# Minibinder variants against a thiopeptide-type bacteriocin biosynthesis domain-containing protein

Target, a thiopeptide-type bacteriocin biosynthesis domain-containing protein (possibly one domain of it): MLSYLAAALPANTSAAARLIALQCALRMNRSRQVQLPKGLLRSMRLDTHRPWHELQQARWLHLLPERTANEAAAELLDVTLLEQAPARPDRRCAAQWALRASSRARANGALPQLASLYLAAHTSAEEGTGHSEADTMARACGTDPATLPHVLMSLAATGLLRSWRACQDSGDLHWTWRDDDELGMRTAPPEPPPGN

Starting binder: IKEFFAVVKNVFLLADYAEKTQNSLKLNKERLKYMKETRKYKKELRKEVDEFRSKLKINGGYSEKEWEEFLKKVKELQKKILETLEKFKKA

Here is the predicted structure of the unmutated complex.
Amino acid sequence: MLSYLAAALPANTSAAARLIALQCALRMNRSRQVQLPKGLLRSMRLDTHRPWHELQQARWLHLLPERTANEAAAELLDVTLLEQAPARPDRRCAAQWALRASSRARANGALPQLASLYLAAHTSAEEGTGHSEADTMARACGTDPATLPHVLMSLAATGLLRSWRACQDSGDLHWTWRDDDELGMRTAPPEPPPGN
Amino acid sequence: IKEFFAVVKNVFLLADYAEKTQNSLKLNKERLKYMKETRKYKKELRKEVDEFRSKLKINGGYSEKEWEEFLKKVKELQKKILETLEKFKKA
């Protein structure tokens, strides 16, 4: 999903808009309509109108009349999204996993949240390590490759990364994930909660 | 507009395939060369997509001729990516 959004959205789309777009795509119904609780947006510190404006200007979504004051409503305009999407329970599980994967970076802003999610998605569960082309990560996060070292240092300060480095020859970024909570953070998106 | 998103998906799938393939094999000096060449074509492909998206906003639409020129450029770059990726595998 993150790679799709990197390609589908304009390069200058903010990290906040990309986080919202991800939740929209994972929570949409069969008509490509979604309602995001405003409480969810506040908990992510994304409860401003600017990211929604960005996505509308990109023609990726259209805002809908809200049924309640507590939800933001939209229709996703890419008709091909449902053809390749997992079943709705799996998407809902992935949406919850994405919130947990970004949760420790919430106080640091939208870019650290999105970067934390990207790193978690590309970390080997067996090794606790990952690597990525710097340009690919920067595009997915909505930032420049030159900004990534600062973001990674910030994530190291929050305890998500044990270490990171840039390879001189390839320019790739390499990291080791920090083990401060073993449950579910280094594996594929978690299964749906029991008894839902 | 719908057709544009379909092209974007194909560009993303090819880029993801190339990245996974290159990550699955050990690097040497020759493979590093082809990896960088593949990445150059990926960057050019992203640039073409971004430029066409800009035309959509400015003009409110696009001509059939502009669409066909865009598709031609995209297909050429995708072919170059695949060819360079095969050289990477053989190195």

All structures and outcomes here came from a prediction model rather than from measurement, and real binding may differ.

Step 1. F12V was predicted to be beneficial and replaced the starting binder as the reference, the design on which further mutations were made and judged. In binder helix 1, F12 had rested against target S3 and Y4, and valine kept those contacts, although binder R39 lost its hydrogen bond to the target S170 backbone. This patch apparently did not need an aromatic ring, but the contacts did not show why valine was preferred.

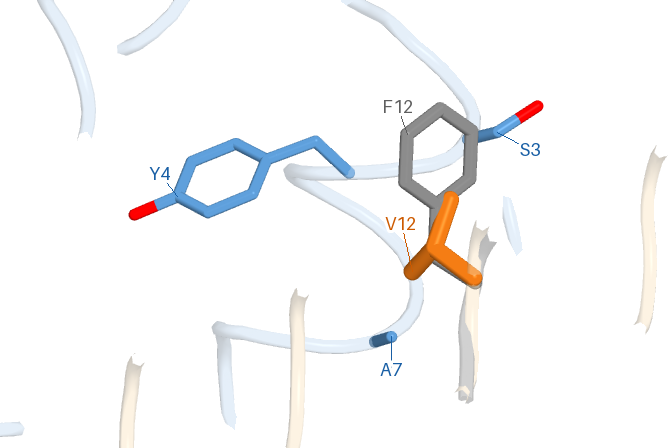
F12V beside target S3, Y4 and A7, with the old side chain in gray, the new one in orange and target residues in blue. These views use one predicted model apiece and draw its polar contacts as dashes; only those that persist from model to model count as bonds in the text.

Step 2. F5N+E19K made the design less likely to bind, by the model, and was dropped. F5, in binder helix 1, had packed against target A8, W60 and D78, whereas the smaller asparagine reached only D78. Binder position 19 was peripheral with either charge, grazing target S132 and E133 before and H122 after. Packing also lapsed between binder V8 and target A8 and between binder N23 and target H131, while binder R39 regained its bond to target S170. Loss of the ring's contacts was a plausible cause, though the mutations were not tested separately.

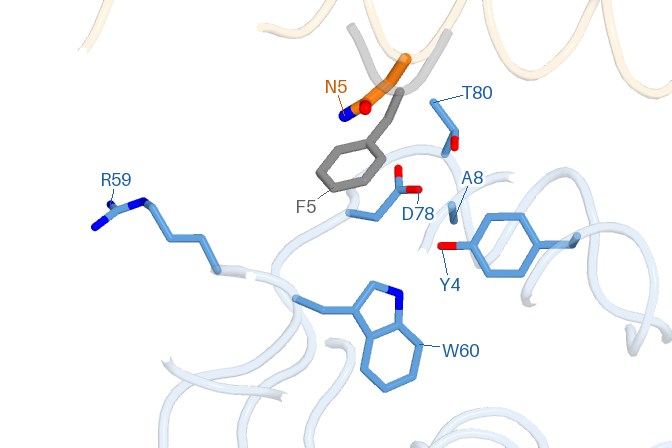
F5N with target Y4, A8, R59, W60, D78 and T80.

Step 3. With I1M the modelled interface improved greatly, and this variant became the reference. At the binder's N-terminus, isoleucine had leaned on target R59, while the more flexible methionine only brushed A58 and R59. Binder K9 also stopped packing against target Q84. These small losses of contact did not explain so large a gain.

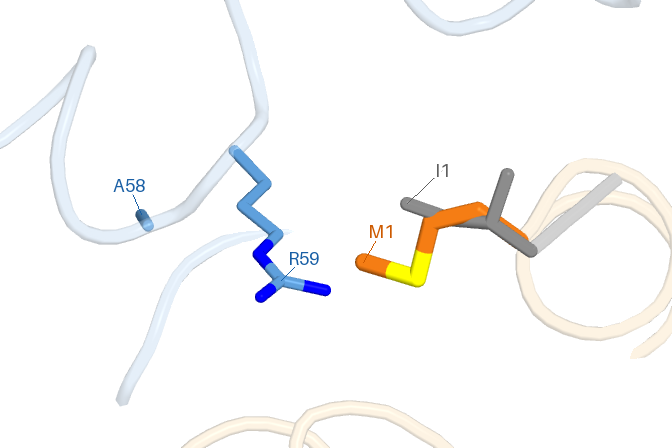
I1M next to target A58 and R59.

Step 4. F5K was predicted to be deleterious, so the reference kept F5. Lysine formed a hydrogen bond to the target L77 backbone and stayed against D78, but gave up the ring's contacts with target A8 and W60. Binder V8 also lost touch with target A8, and binder R53 lost its bond to the A8 backbone and its packing against target L9. The new polar contact seemingly could not make up for this loosening around target A8.

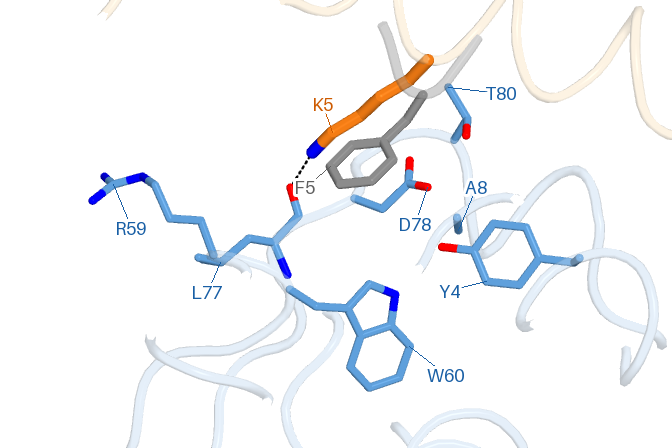
F5K among target A8, W60, L77, D78 and their neighbours.

Step 5. D50Y+R53L was predicted to be severely damaging and was discarded. In binder helix 2, D50 had formed a salt bridge with target R139. Binder R53, despite lying near that same positive charge, had hydrogen-bonded to the backbone of target A7 and A8 and lain along A8, L9 and P10. The model could not place the mutant reliably, so its contacts were unknown. Tyrosine lacks the charge for the salt bridge and a leucine side chain cannot donate hydrogen bonds, so either change may have contributed.

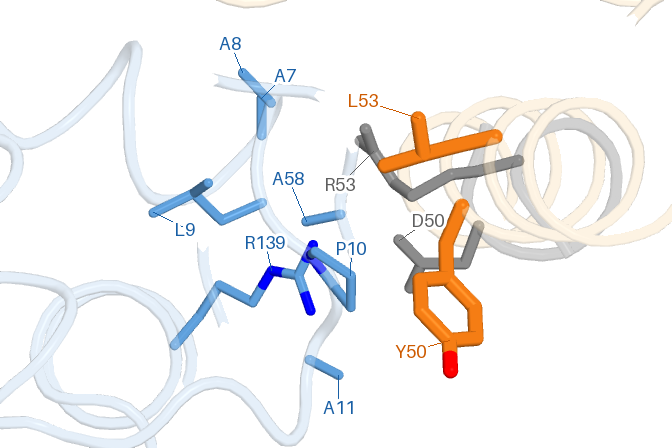
D50Y+R53L with target residues A7 to A11, A58 and R139.

Step 6. D16E+R39A left the design far less likely to bind, by the model, and the reference stood. D16 in binder helix 1 had hydrogen-bonded to target S3, and R39 in helix 2 had made salt bridges with target E133 and D172. Again, no dependable arrangement of the complex emerged. Glutamate preserves the charge of aspartate, whereas alanine removes the positive group facing an acidic patch. That made R39A the likelier cause on chemical grounds, although this step did not isolate it.

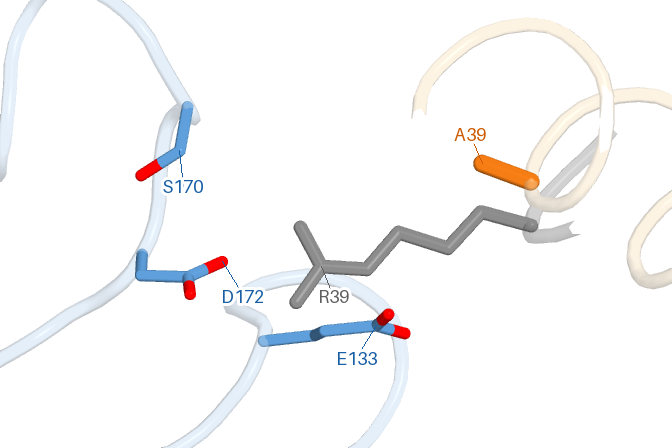
R39A facing target E133, S170 and D172.

Step 7. The modelled interface deteriorated with K42Y, which was not retained. K42, about a turn from R39 along binder helix 2, had also formed a salt bridge with target E133. Tyrosine found no stable partner, and new packing between binder V8 and target Y4 did not compensate. The result suggested that this site was better served by a positive charge than by aromatic bulk.

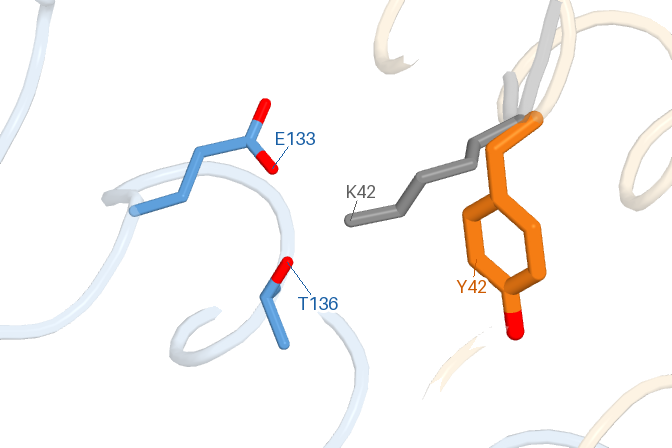
K42Y near target E133 and T136.

Step 8. K57I was predicted to be advantageous and joined I1M and F12V in the reference. Toward the end of binder helix 2, lysine had only skimmed target Q57. Isoleucine settled against target A58, and elsewhere binder L32 gained contact with target D169. A branched nonpolar side chain probably suited the alanine's methyl group better than a long, charged one.

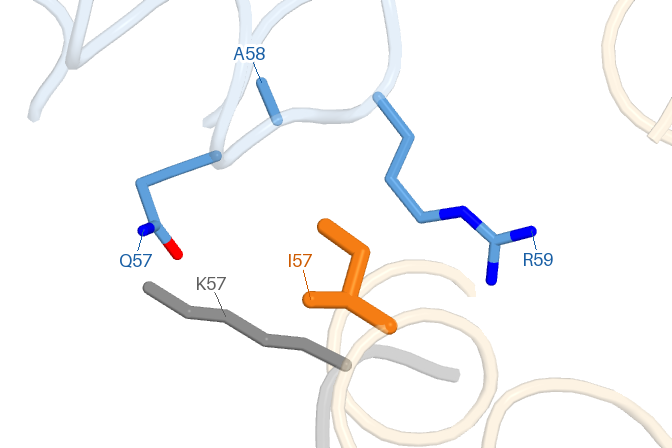
K57I alongside target Q57, A58 and R59.

Step 9. K2Y+M35N was deleterious in the prediction and was set aside. K2 in binder helix 1 had lain against target V79 and T80, but tyrosine kept only V79. In binder helix 2, M35 had packed against target S170, which the shorter asparagine hardly reached. Each mutation thinned the packing without adding a polar bond, and their shares of the loss could not be separated.

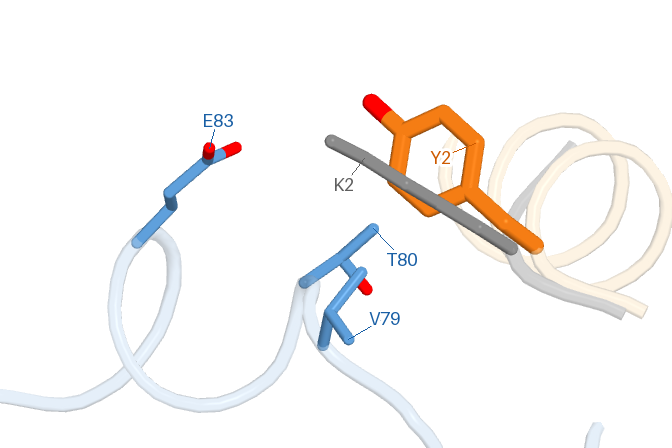
K2Y with target V79, T80 and E83.

Step 10. R39I caused the modelled interface to deteriorate sharply, and the reference kept arginine. Isoleucine still touched target E133, but the salt bridges to target E133 and D172 were gone. Since packing survived and nothing else was mutated, the charged group appeared to be what mattered at binder position 39. This also fitted the outcome of the pair containing R39A in step 6.

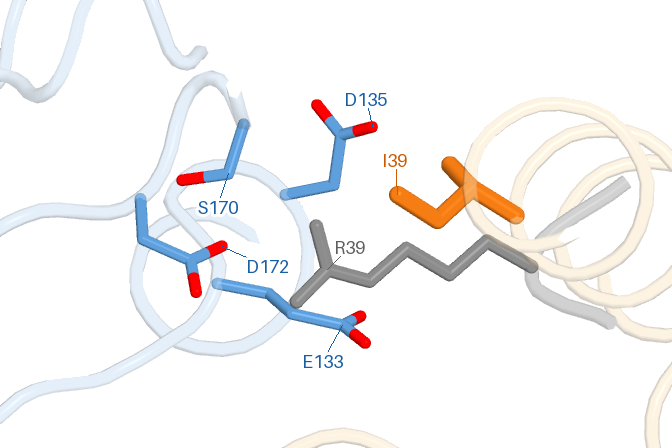
R39I opposite target E133, D135, S170 and D172.

Step 11. F5Q+R46F made the design more likely to bind, by the model, and both mutations were carried forward. Binder Q5 gave up packing against target A8 and W60 but stayed on D78 and hydrogen-bonded to the backbone of target L77 and V79. Glutamine's amide can both donate and accept hydrogen bonds, unlike lysine's charged tip, and reaches farther than asparagine's, which may explain the different contacts in steps 2 and 4. In binder helix 2, R46 had placed a positive charge against target R139. Phenylalanine removed that likely repulsion while packing against R139 and target A7. Binder K42 also gained a hydrogen bond to target T136. Both changes made chemical sense, but neither could be credited alone.

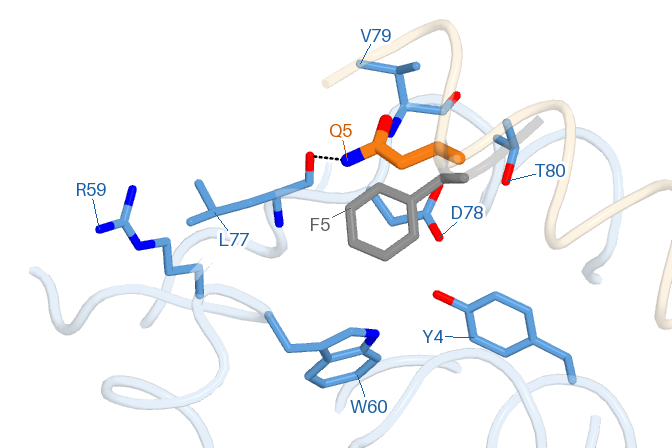
F5Q with target W60, L77, D78, V79 and surrounding residues.

Step 12. V12M+R53L was predicted to be strongly deleterious and was not kept. Binder M12 stayed against target S3 and traded Y4 for A7. Binder L53 still touched target L9 and P10 but lost arginine's hydrogen bonds to the A7 and A8 backbone. Other polar links disappeared too: binder Q5 to target L77, binder K9 to target E83, and binder D16 to target S3. Binder I57 gained contact with target P10. R53L was common to this step and step 5, which pointed to a need for the arginine's backbone bonds, although it was never tested alone.

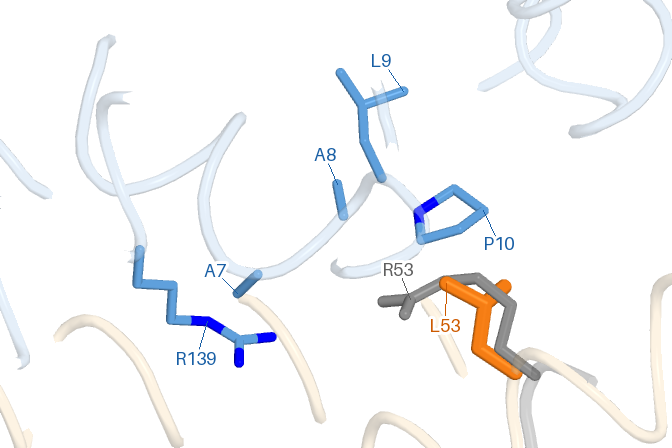
R53L beside target A7, A8, L9, P10 and R139.

Step 13. With L32R+K42N the design was less likely to bind, by the model, and the reference was unchanged. L32 in binder helix 2 had sat against the target loop at D169 and S170, while binder K42 had engaged target E133 and T136. Neither replacement held a consistent contact. Binder M35 and K36 also lost their contacts with the same loop. The missing charge at position 42 echoed step 7, but losing the leucine may have mattered as well.

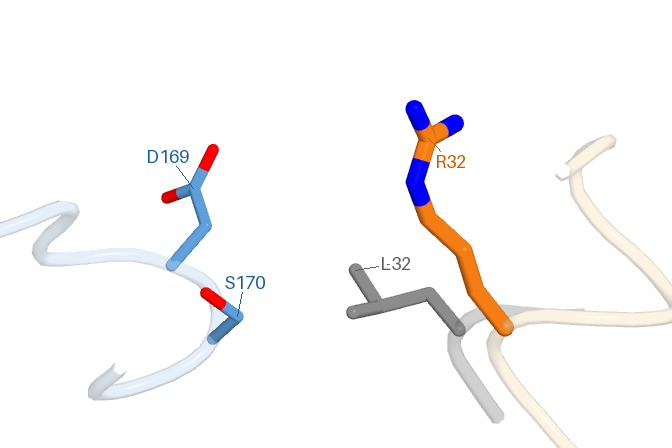
L32R near target D169 and S170.

Step 14. D16Y was predicted to be neutral, and the reference retained aspartate. The hydrogen bond from binder D16 to target S3 disappeared, and tyrosine made no lasting contact in its place. That bond therefore seemed to contribute little, perhaps because water can satisfy a serine hydroxyl about as well.

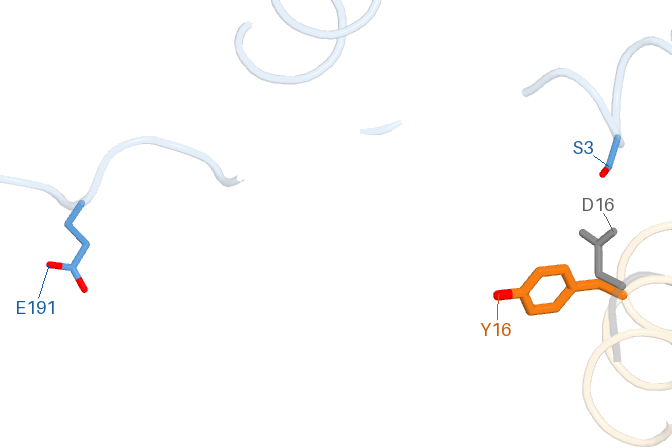
D16Y with target S3 and E191.

Step 15. The modelled interface improved with K9A+V12R, and the pair entered the reference. In binder helix 1, A9 gave up lysine's salt bridge with target E83 and sat against T80. One turn along, binder R12 hydrogen-bonded to target S3 and Q84 while packing against Y4 and A7. Binder V8 lost contact with target A8. Arginine's long stem and polar tip appeared to suit this mixed surface, and shortening residue 9 may have made room for it, but the contributions were not separated.

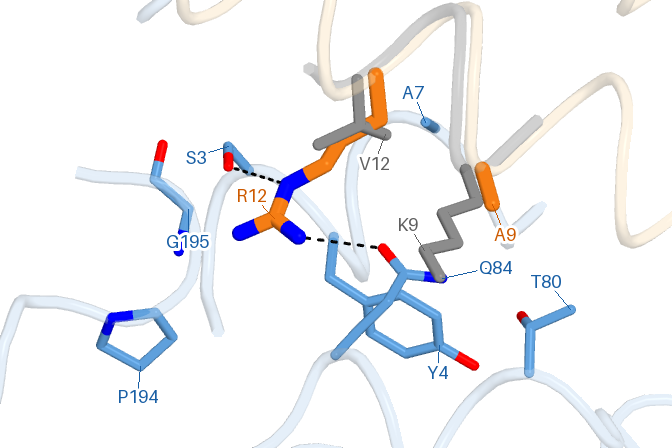
K9A+V12R among target S3, Y4, A7, T80 and Q84.

Step 16. D16L+K42R was predicted to be tolerated, with no clear gain, and was not adopted. Binder L16 lost the hydrogen bond to target S3 and scarcely met that residue. Binder R42 kept the salt bridge with target E133 but not the bond to T136, and binder K43 added packing against target D135. Unless opposing effects cancelled, this supported the view that position 16 was permissive and that position 42 mainly needed a positive charge.

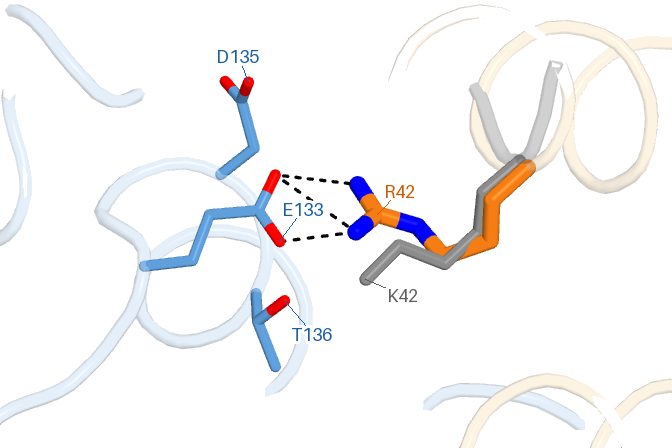
K42R facing target E133, D135 and T136.

Step 17. K36N left the design about as likely to bind as before, by the model, and lysine stayed in the reference. K36 in binder helix 2 had hydrogen-bonded to the backbone of target D169, whereas the shorter asparagine had no regular partner. This bond between a flexible side chain and a target loop appeared dispensable.

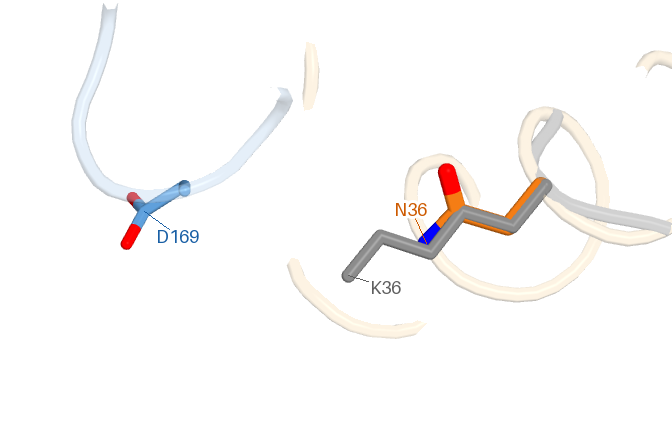
K36N next to target D169.

The best design overall was the reference from step 15, which differed from the start by I1M+F5Q+K9A+F12R+R46F+K57I. By the model it was far more likely to bind than the starting binder, and its interface was predicted with confidence.

Final binder: MKEFQAVVANVRLLADYAEKTQNSLKLNKERLKYMKETRKYKKELFKEVDEFRSKLIINGGYSEKEWEEFLKKVKELQKKILETLEKFKKA

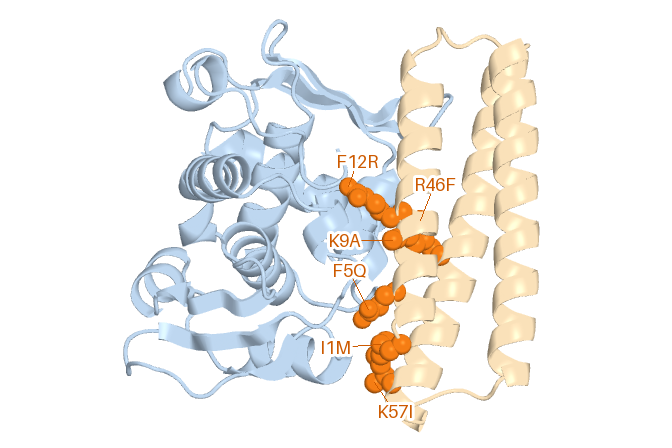
The whole final complex, with the target in pale blue, the binder in pale orange and side chains that differ from the start as orange spheres.

Against this target, the predictions favored positive charges on binder helix 2 facing the acidic patch around target E133 and D172. The clearest needs were arginine at binder position 39 and lysine, or apparently arginine, at 42. Binder K43 paired with target D135 but was never varied. Farther along the helix, the predictions favored keeping binder R53 against the backbone of target A7 and A8, and binder D50 opposite target R139, though the evidence for both came from paired mutations. Nonpolar side chains lay around these polar contacts: binder I57 on target A58 and, less certainly, binder F46 on target A7 and R139 and binder L32 on target D169 and S170.

On binder helix 1, the favored combinations offered long side chains that could both pack and hydrogen-bond. Binder Q5 met the backbone of target L77 and V79, and binder R12, with a small residue at position 9, reached target S3 and Q84. Methionine was strongly preferred to isoleucine at binder position 1 for no evident structural reason, while positions 16 and 36 tolerated the loss of their hydrogen bonds. The predictions argued against uncharged residues at binder positions 39 and 42, against lysine at 5 and probably against leucine at 53. On the weaker evidence of pairs, they also argued against giving up packing at positions 2, 5, 32 or 35 without a new interaction in return.